# Editing a minibinder against a pyrophosphokinase

The target was 2-amino-4-hydroxy-6-hydroxymethyldihydropteridine pyrophosphokinase from Spirochaetota.

Target sequence: METIILGLGSNRGDSKEILTGAIKLLTSFLQDVRTSSVYITKPQDYTDQDDFYNMVVAGLYAGSPSSLLKAVQQVEAAYGRNRKYEIPKGPRTLDIDILFLGAQVITLDNPPLIIPHPAVYRRAFALIPLLELYPDYIDPITQQPLAAALAALPDQGVRKSNGTL

Starting binder: MELTLEQKFYLQYLVYLGLIYYPEYGYYRDYDYMKEEYKEFLKSLSKEEKEIFKEFIKERRKQ

The two are predicted to dock like this:
């Protein structure tokens, strides 16, 4: 079994209720689930959208990376996610990224799966909640503390929500 | 601490795959920054390093 790190995001609909529901679905196939606080980021450039709500969910998963991707996509689909019809950079009811799978580096083609998530190192809204749960997390590619990646980013306006789930 | 060329290649290989497979559906600006970062990375390589990186990609995408 490997510890997976998932980034959950929503900026359409009742985002806290959506994240709560997603966690319940995720616990049906993950063991020892841990959840971060919820963080809020205001939308910038490209489109006029609601605030982004983000959090990290970690847990143990015994299946293959391909089965994990399928399970995650089924949770997204339960909240109306359809990648074929989505507007680029547009609002999301629920988005789930697989950020890390233990110390593994995975690059699959059919269906595509890239772990670590290629954008994770640039996303304060993913790194902040991840480092809340795992302050000493080590990047499997660089062998450096992941906290160094967060420290290198400019302020992206990520703020902790005043409510818990 | 200084990353090795191989570590840099691996990080940018993930960016390359992300640009191909993860369409611009993010409500975040990071996709445009990844695209620019990748262009700057390629410009920073010598002619020889570019050939090594192309082979790095080819070997990992081999069927």

All structures and effects on binding were predicted by computer, not measured.

## 1. L3S/L14M

L3S/L14M was a far poorer predicted binder than the starting design, which remained the incumbent. Binder Leu3 had rested against target Thr142, and Leu14, on the binder's first helix, against target Ile114 and Ile141. The variant could not be placed reliably. Either edit may have weakened a nonpolar contact.

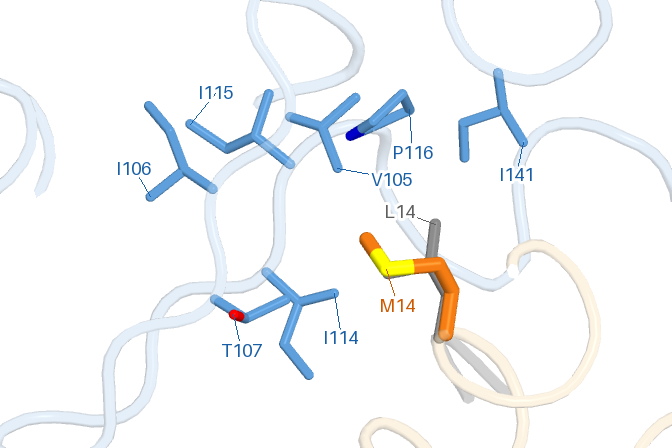
L14M near target Ile114 and Ile141, with the old side chain gray, the new one orange and target residues blue. Only one of the repeated predictions is pictured each time, with dashes for its possible hydrogen bonds; the description keeps to bonds found in a majority of the models.

## 2. L17H/E24V

L17H/E24V was predicted to bind much worse. On the first helix, His17 kept leucine's contacts with target Thr107 and Ile114 and added a hydrogen bond to Asp109. Binder Val24 reached target Pro112, whereas glutamate had lacked a steady partner. However, the binder shifted, separating its Tyr21 from target Ile114 and its Tyr22 from target Pro118. The new contacts, including a salt bridge from binder Arg61 to target Asp109, apparently did not compensate.

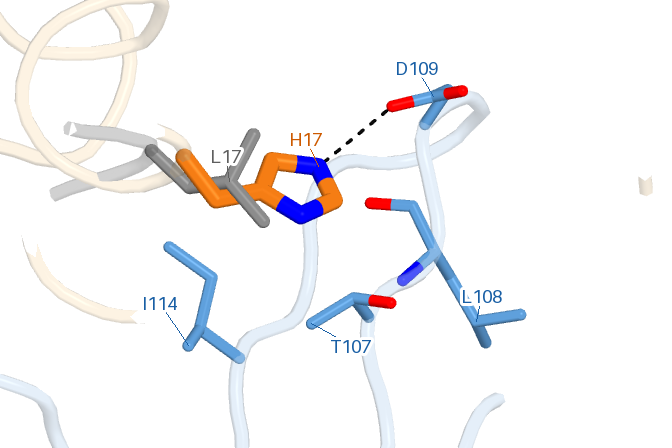
L17H with target Thr107, Asp109 and Ile114.

## 3. Y13S/G26Q

Y13S/G26Q ranked worse than the incumbent. Binder Tyr13 had only grazed target Thr107, and serine made no lasting contact. Binder loop position 26 had no steady partner before or after. The pose moved, bringing binder Tyr25 against target His117, but the contacts did not explain the decline.

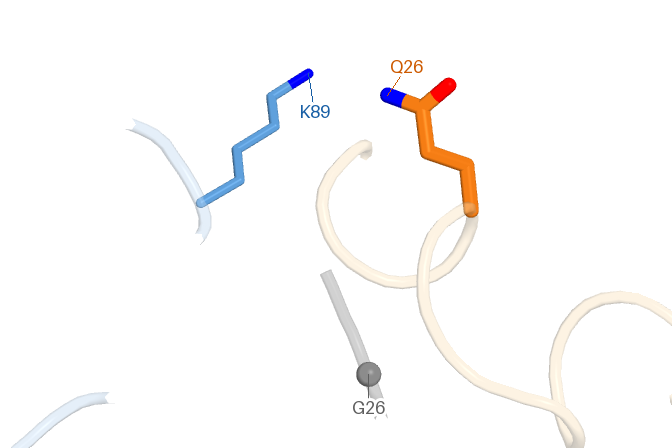
G26Q near target Lys89, with the old binder laid onto the new pose.

## 4. L14W/Y22M

With L14W/Y22M, predicted binding was far weaker, and no dependable pose emerged. Binder Leu14 had touched target Ile114 and Ile141, while binder Tyr22 had covered target Ile114, His117 and Pro118. Tryptophan may have been too bulky, though losing the tyrosine ring could also have been responsible.

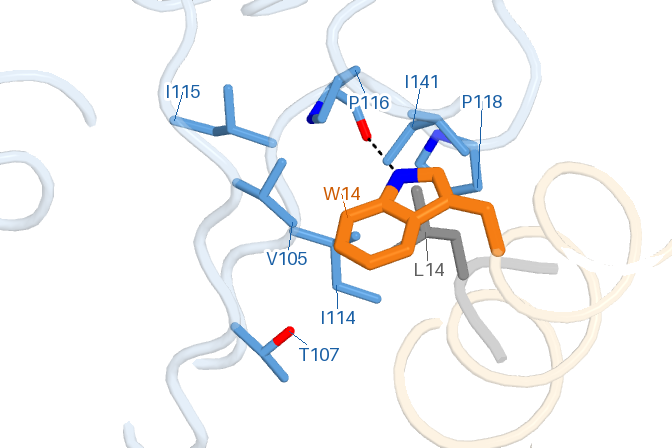
L14W with target Ile114, Pro118 and Ile141.

## 5. Y21H/D32N

Y21H/D32N left predicted binding about unchanged and was not kept. Like tyrosine, binder His21 hydrogen-bonded to target Asp109 and touched Pro112, although it lost Ile114. In the shifted pose, binder Tyr25 picked up target Leu113 and Ile114, perhaps offsetting that loss. Position 32, on the binder's second helix, had no steady contact either way.

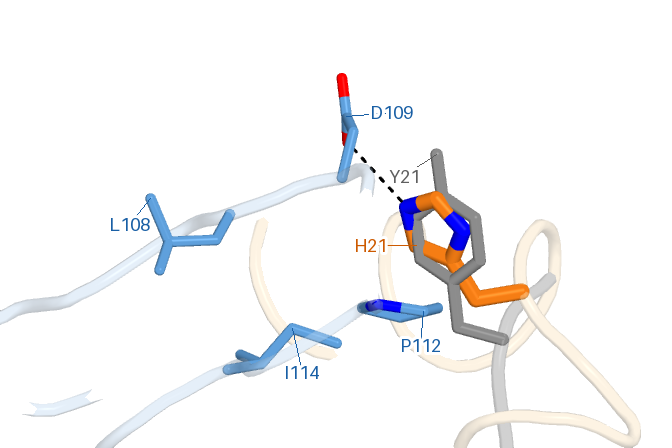
Y21H with target Asp109, Pro112 and Ile114.

## 6. L14I/M34I

L14I/M34I was a better predicted binder and became the incumbent. Binder Ile14 retained target Ile114 and Ile141 and added Pro118. On the second helix, Ile34 kept methionine's contacts with target Ala119 and Arg122 but gave up Pro118. Binder Arg29 also gained target Phe125. Isoleucine branches closer to the backbone than either residue it replaced and may have fitted these surfaces more snugly, but neither edit was tested alone.

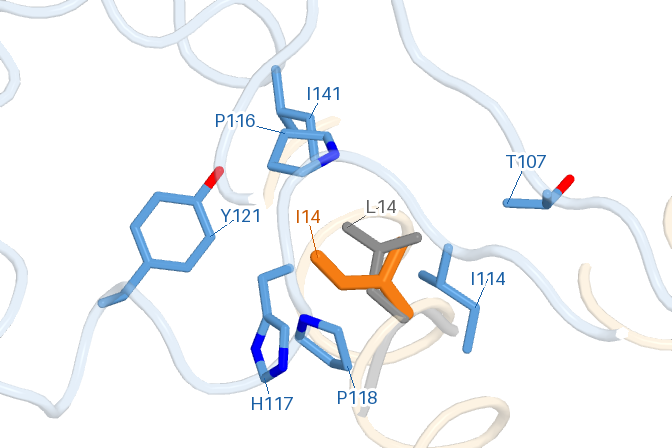
L14I with target Ile114, Pro118 and Ile141.

## 7. L17F/Y22S

L17F/Y22S was predicted to diminish binding sharply. In the incumbent, binder Leu17 lay against target Thr107 and Ile114, and binder Tyr22 against target Pro118. With no trustworthy pose for the variant, crowding by phenylalanine and a gap left by serine were both plausible causes.

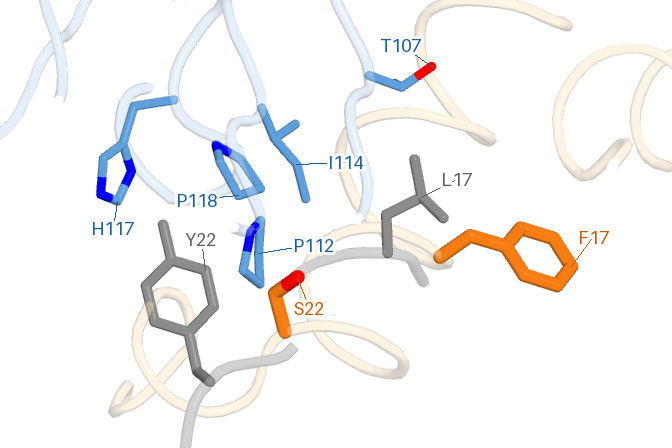
L17F/Y22S with target Thr107, Ile114 and Pro118.

## 8. I14T/R29Y

I14T/R29Y ranked far worse, and its placement was uncertain. Binder Ile14 had occupied the patch formed by target Ile114, Pro118 and Ile141, while Arg29, on the second helix, had leaned on target Phe52 and Phe125. Threonine kept the branching but was smaller and more polar, probably a poor match for that patch. The tyrosine may have contributed too.

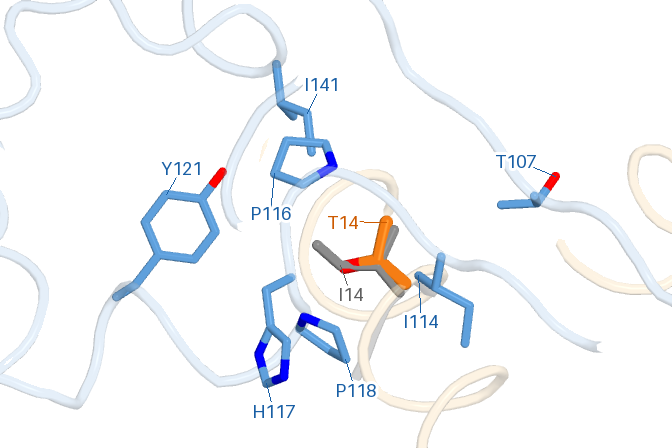
I14T with target Ile114, Pro118 and Ile141.

## 9. L11F/R29V

Predicted binding was much weaker for L11F/R29V. Leu11, on the binder's first helix, had nestled among target Tyr121, Ile141 and Thr142. Phenylalanine might not have fitted there, and valine probably lacked arginine's reach toward target Phe52 and Phe125. No reliable pose was available to check either idea.

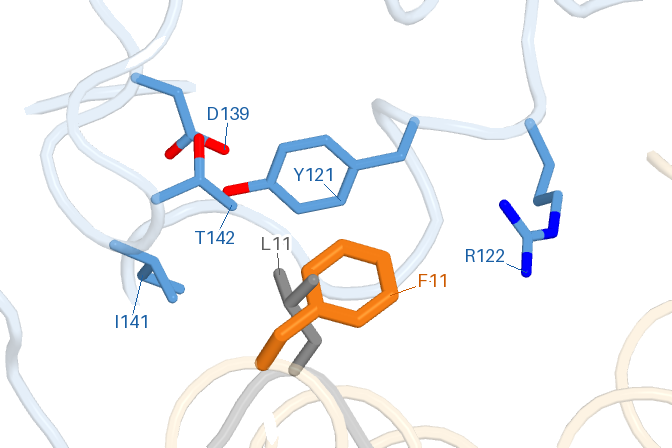
L11F with target Tyr121, Ile141 and Thr142.

## 10. I14L/I34V

I14L/I34V was a far poorer predicted binder. The restored Leu14 touched the same target residues as Ile14. Binder Val34, however, only brushed target Arg122, whereas isoleucine had sat against both Ala119 and Arg122. This suggested that position 34 needed more reach than valine offered, although the reversion at 14 could have shared the cost.

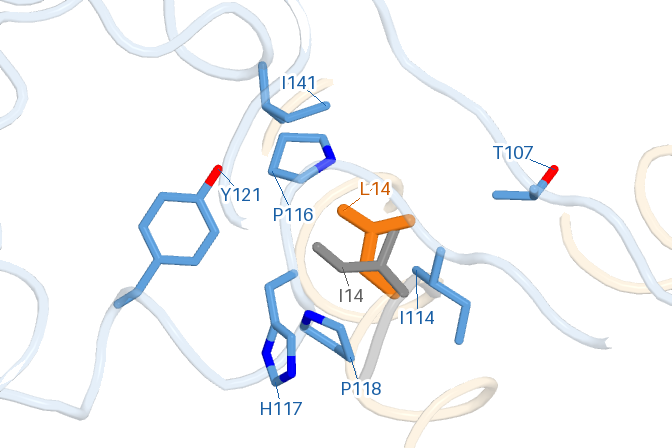
I14L with target Ile114, Pro118 and Ile141.

## 11. R29Y/I34T

R29Y/I34T was predicted to bind far worse. Binder Tyr29 left target Phe52 and Phe125 for a hydrogen bond to Gln49 and contact with Lys89. Binder Thr34 hydrogen-bonded to target Arg122 but lost Ala119, and binder Ile14 came away from target Ile141. Hydrogen bonds must compete with water, and these seemed a poor trade for nonpolar contact.

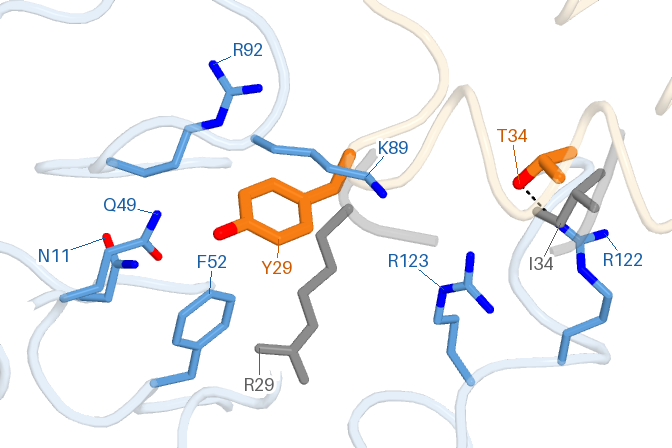
R29Y/I34T with target Gln49, Phe52, Lys89 and Arg122.

## 12. V15D/G26D

V15D/G26D ranked much worse. Binder Val15 had skimmed target Pro118 and Arg122, and its replacement formed a salt bridge with that arginine. Binder Asp26 lost glycine's faint contacts with target Arg81, Arg83 and Arg92. The pose shifted, pulling binder Ile14 off target Ile141 and binder Arg29 off target Phe52 and Phe125. It also put binder Glu24 near the like charge of target Asp97. Together these changes probably outweighed the salt bridge.

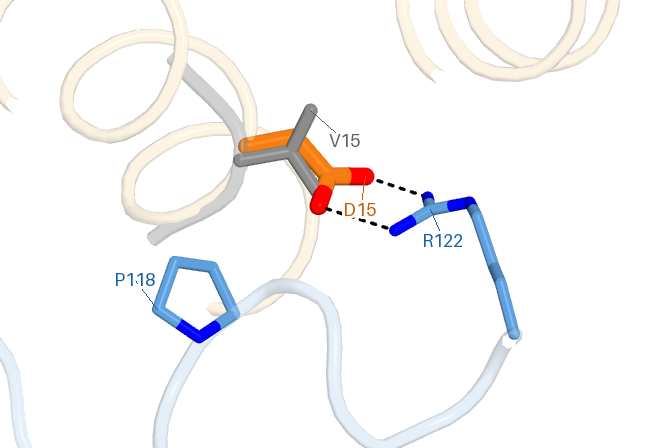
V15D with target Pro118 and Arg122.

## 13. Y13W/E37D

Y13W/E37D was predicted to diminish binding greatly and gave no credible pose. Binder Tyr13 had made only glancing contact with target Thr107, but Glu37, on the second helix, had formed a salt bridge with target Arg122. Aspartate kept the charge yet may have been too short. Tryptophan's bulk was another possible cause.

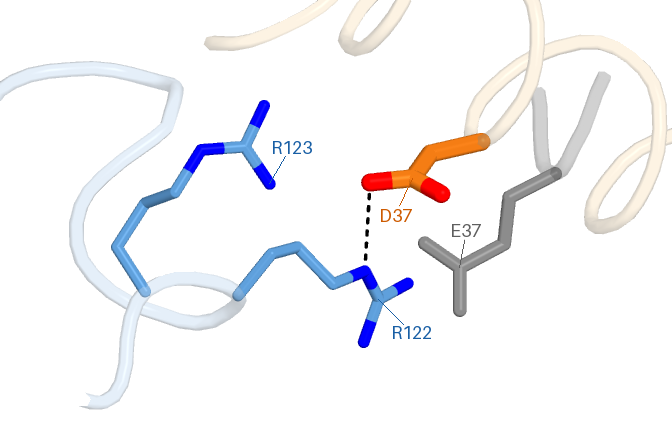
E37D with target Arg122 and Arg123.

## 14. Y25I/Y27F

Y25I/Y27F was predicted to boost binding and became the incumbent, retaining L14I/M34I. Binder Tyr25, at the end of the first helix, had hardly reached target Arg83 and Glu86. Isoleucine instead settled against target Ile114 and Pro118, with its backbone hydrogen-bonded to His117. Binder position 27 exchanged a backbone hydrogen bond to target Arg92 for contact with Pro118 and Ala119.

Binder Tyr13 and Glu24 also engaged target Thr107 and Pro112, respectively, and the backbone of binder Gly26 hydrogen-bonded to target Arg123. The two less polar side chains may together have seated this turn on the target's hydrophobic surface.

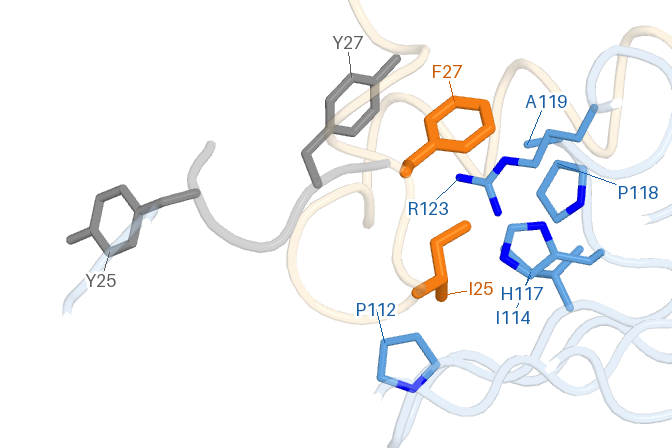
Y25I/Y27F with target Ile114, His117, Pro118 and Ala119, the old binder laid onto the new pose.

## 15. E24I/I34W

E24I/I34W ranked far worse than the new incumbent. Binder Ile24 preserved the contact with target Pro112, while binder Trp34 kept target Arg122 but lost Ala119. Binder Ile25, Arg29 and Asp30 also lost their packing against target Ile114, Phe125 and Arg123, respectively. The large indole may have pried the second helix away, though its effect was not isolated.

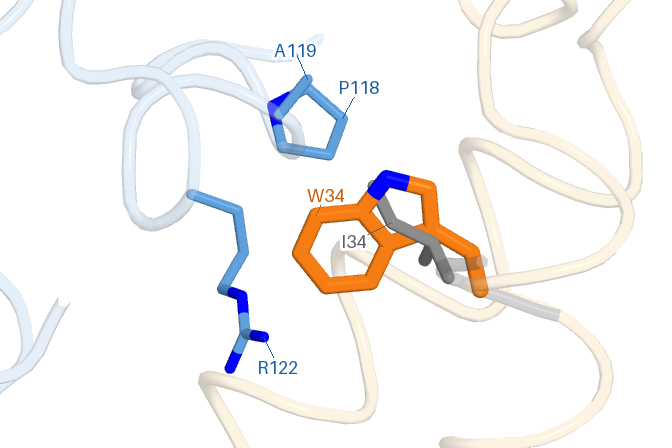
I34W with target Pro118, Ala119 and Arg122.

## 16. L3Q/E24Y

Predicted binding was weaker with L3Q/E24Y. Gln3, in the binder's N-terminal loop, still met target Thr142, and binder Tyr24 still met target Pro112. Binder Tyr13 lost target Thr107, but otherwise the contacts offered little explanation.

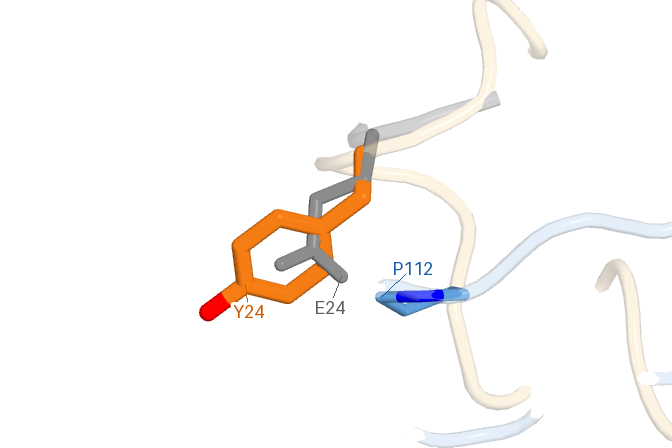
E24Y with target Pro112.

## The best design and what the predictions favored

Variant 14, carrying L14I/Y25I/Y27F/M34I, was the best overall. It ranked far better than the start and had a confidently predicted interface.

Final binder: MELTLEQKFYLQYIVYLGLIYYPEIGFYRDYDYIKEEYKEFLKSLSKEEKEIFKEFIKERRKQ

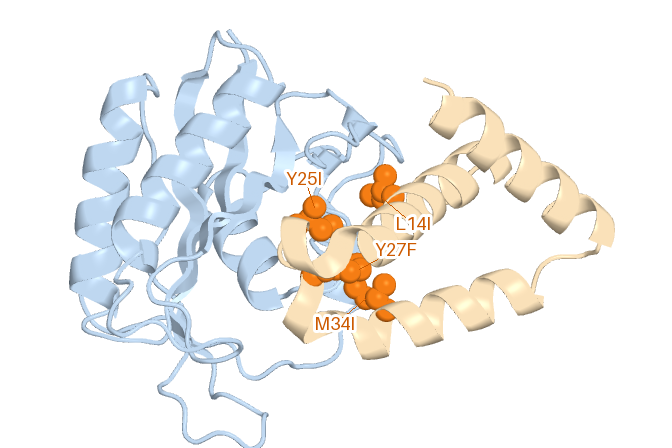
The final complex, with the target pale blue, the binder pale orange and side chains that differ from the start as orange spheres.

The predictions favored medium-sized aliphatic side chains at binder positions 11, 14, 17 and 25, covering target Ile114, Pro118, Tyr121 and Ile141. Binder Phe27 and Ile34 extended that cover to target Ala119. Variants with valine, threonine or tryptophan at 34 all ranked far worse, suggesting a narrow preference in size and polarity.

Around this core, the favored design placed its long Arg29 against target Phe52 and Phe125, and its acidic Asp30 and Glu37 opposite target Arg123 and Arg122. Binder Gln7 and the Gly26 backbone supplied hydrogen bonds, and position 21 appeared to accept tyrosine or histidine.

Because every edit came in a pair, these preferences remained inferences. Overall, the predictions favored avoiding bulky aromatic or polar replacements at binder positions 11, 14, 17 and 34, and avoiding new hydrogen bonds or salt bridges that came at the expense of hydrophobic contact.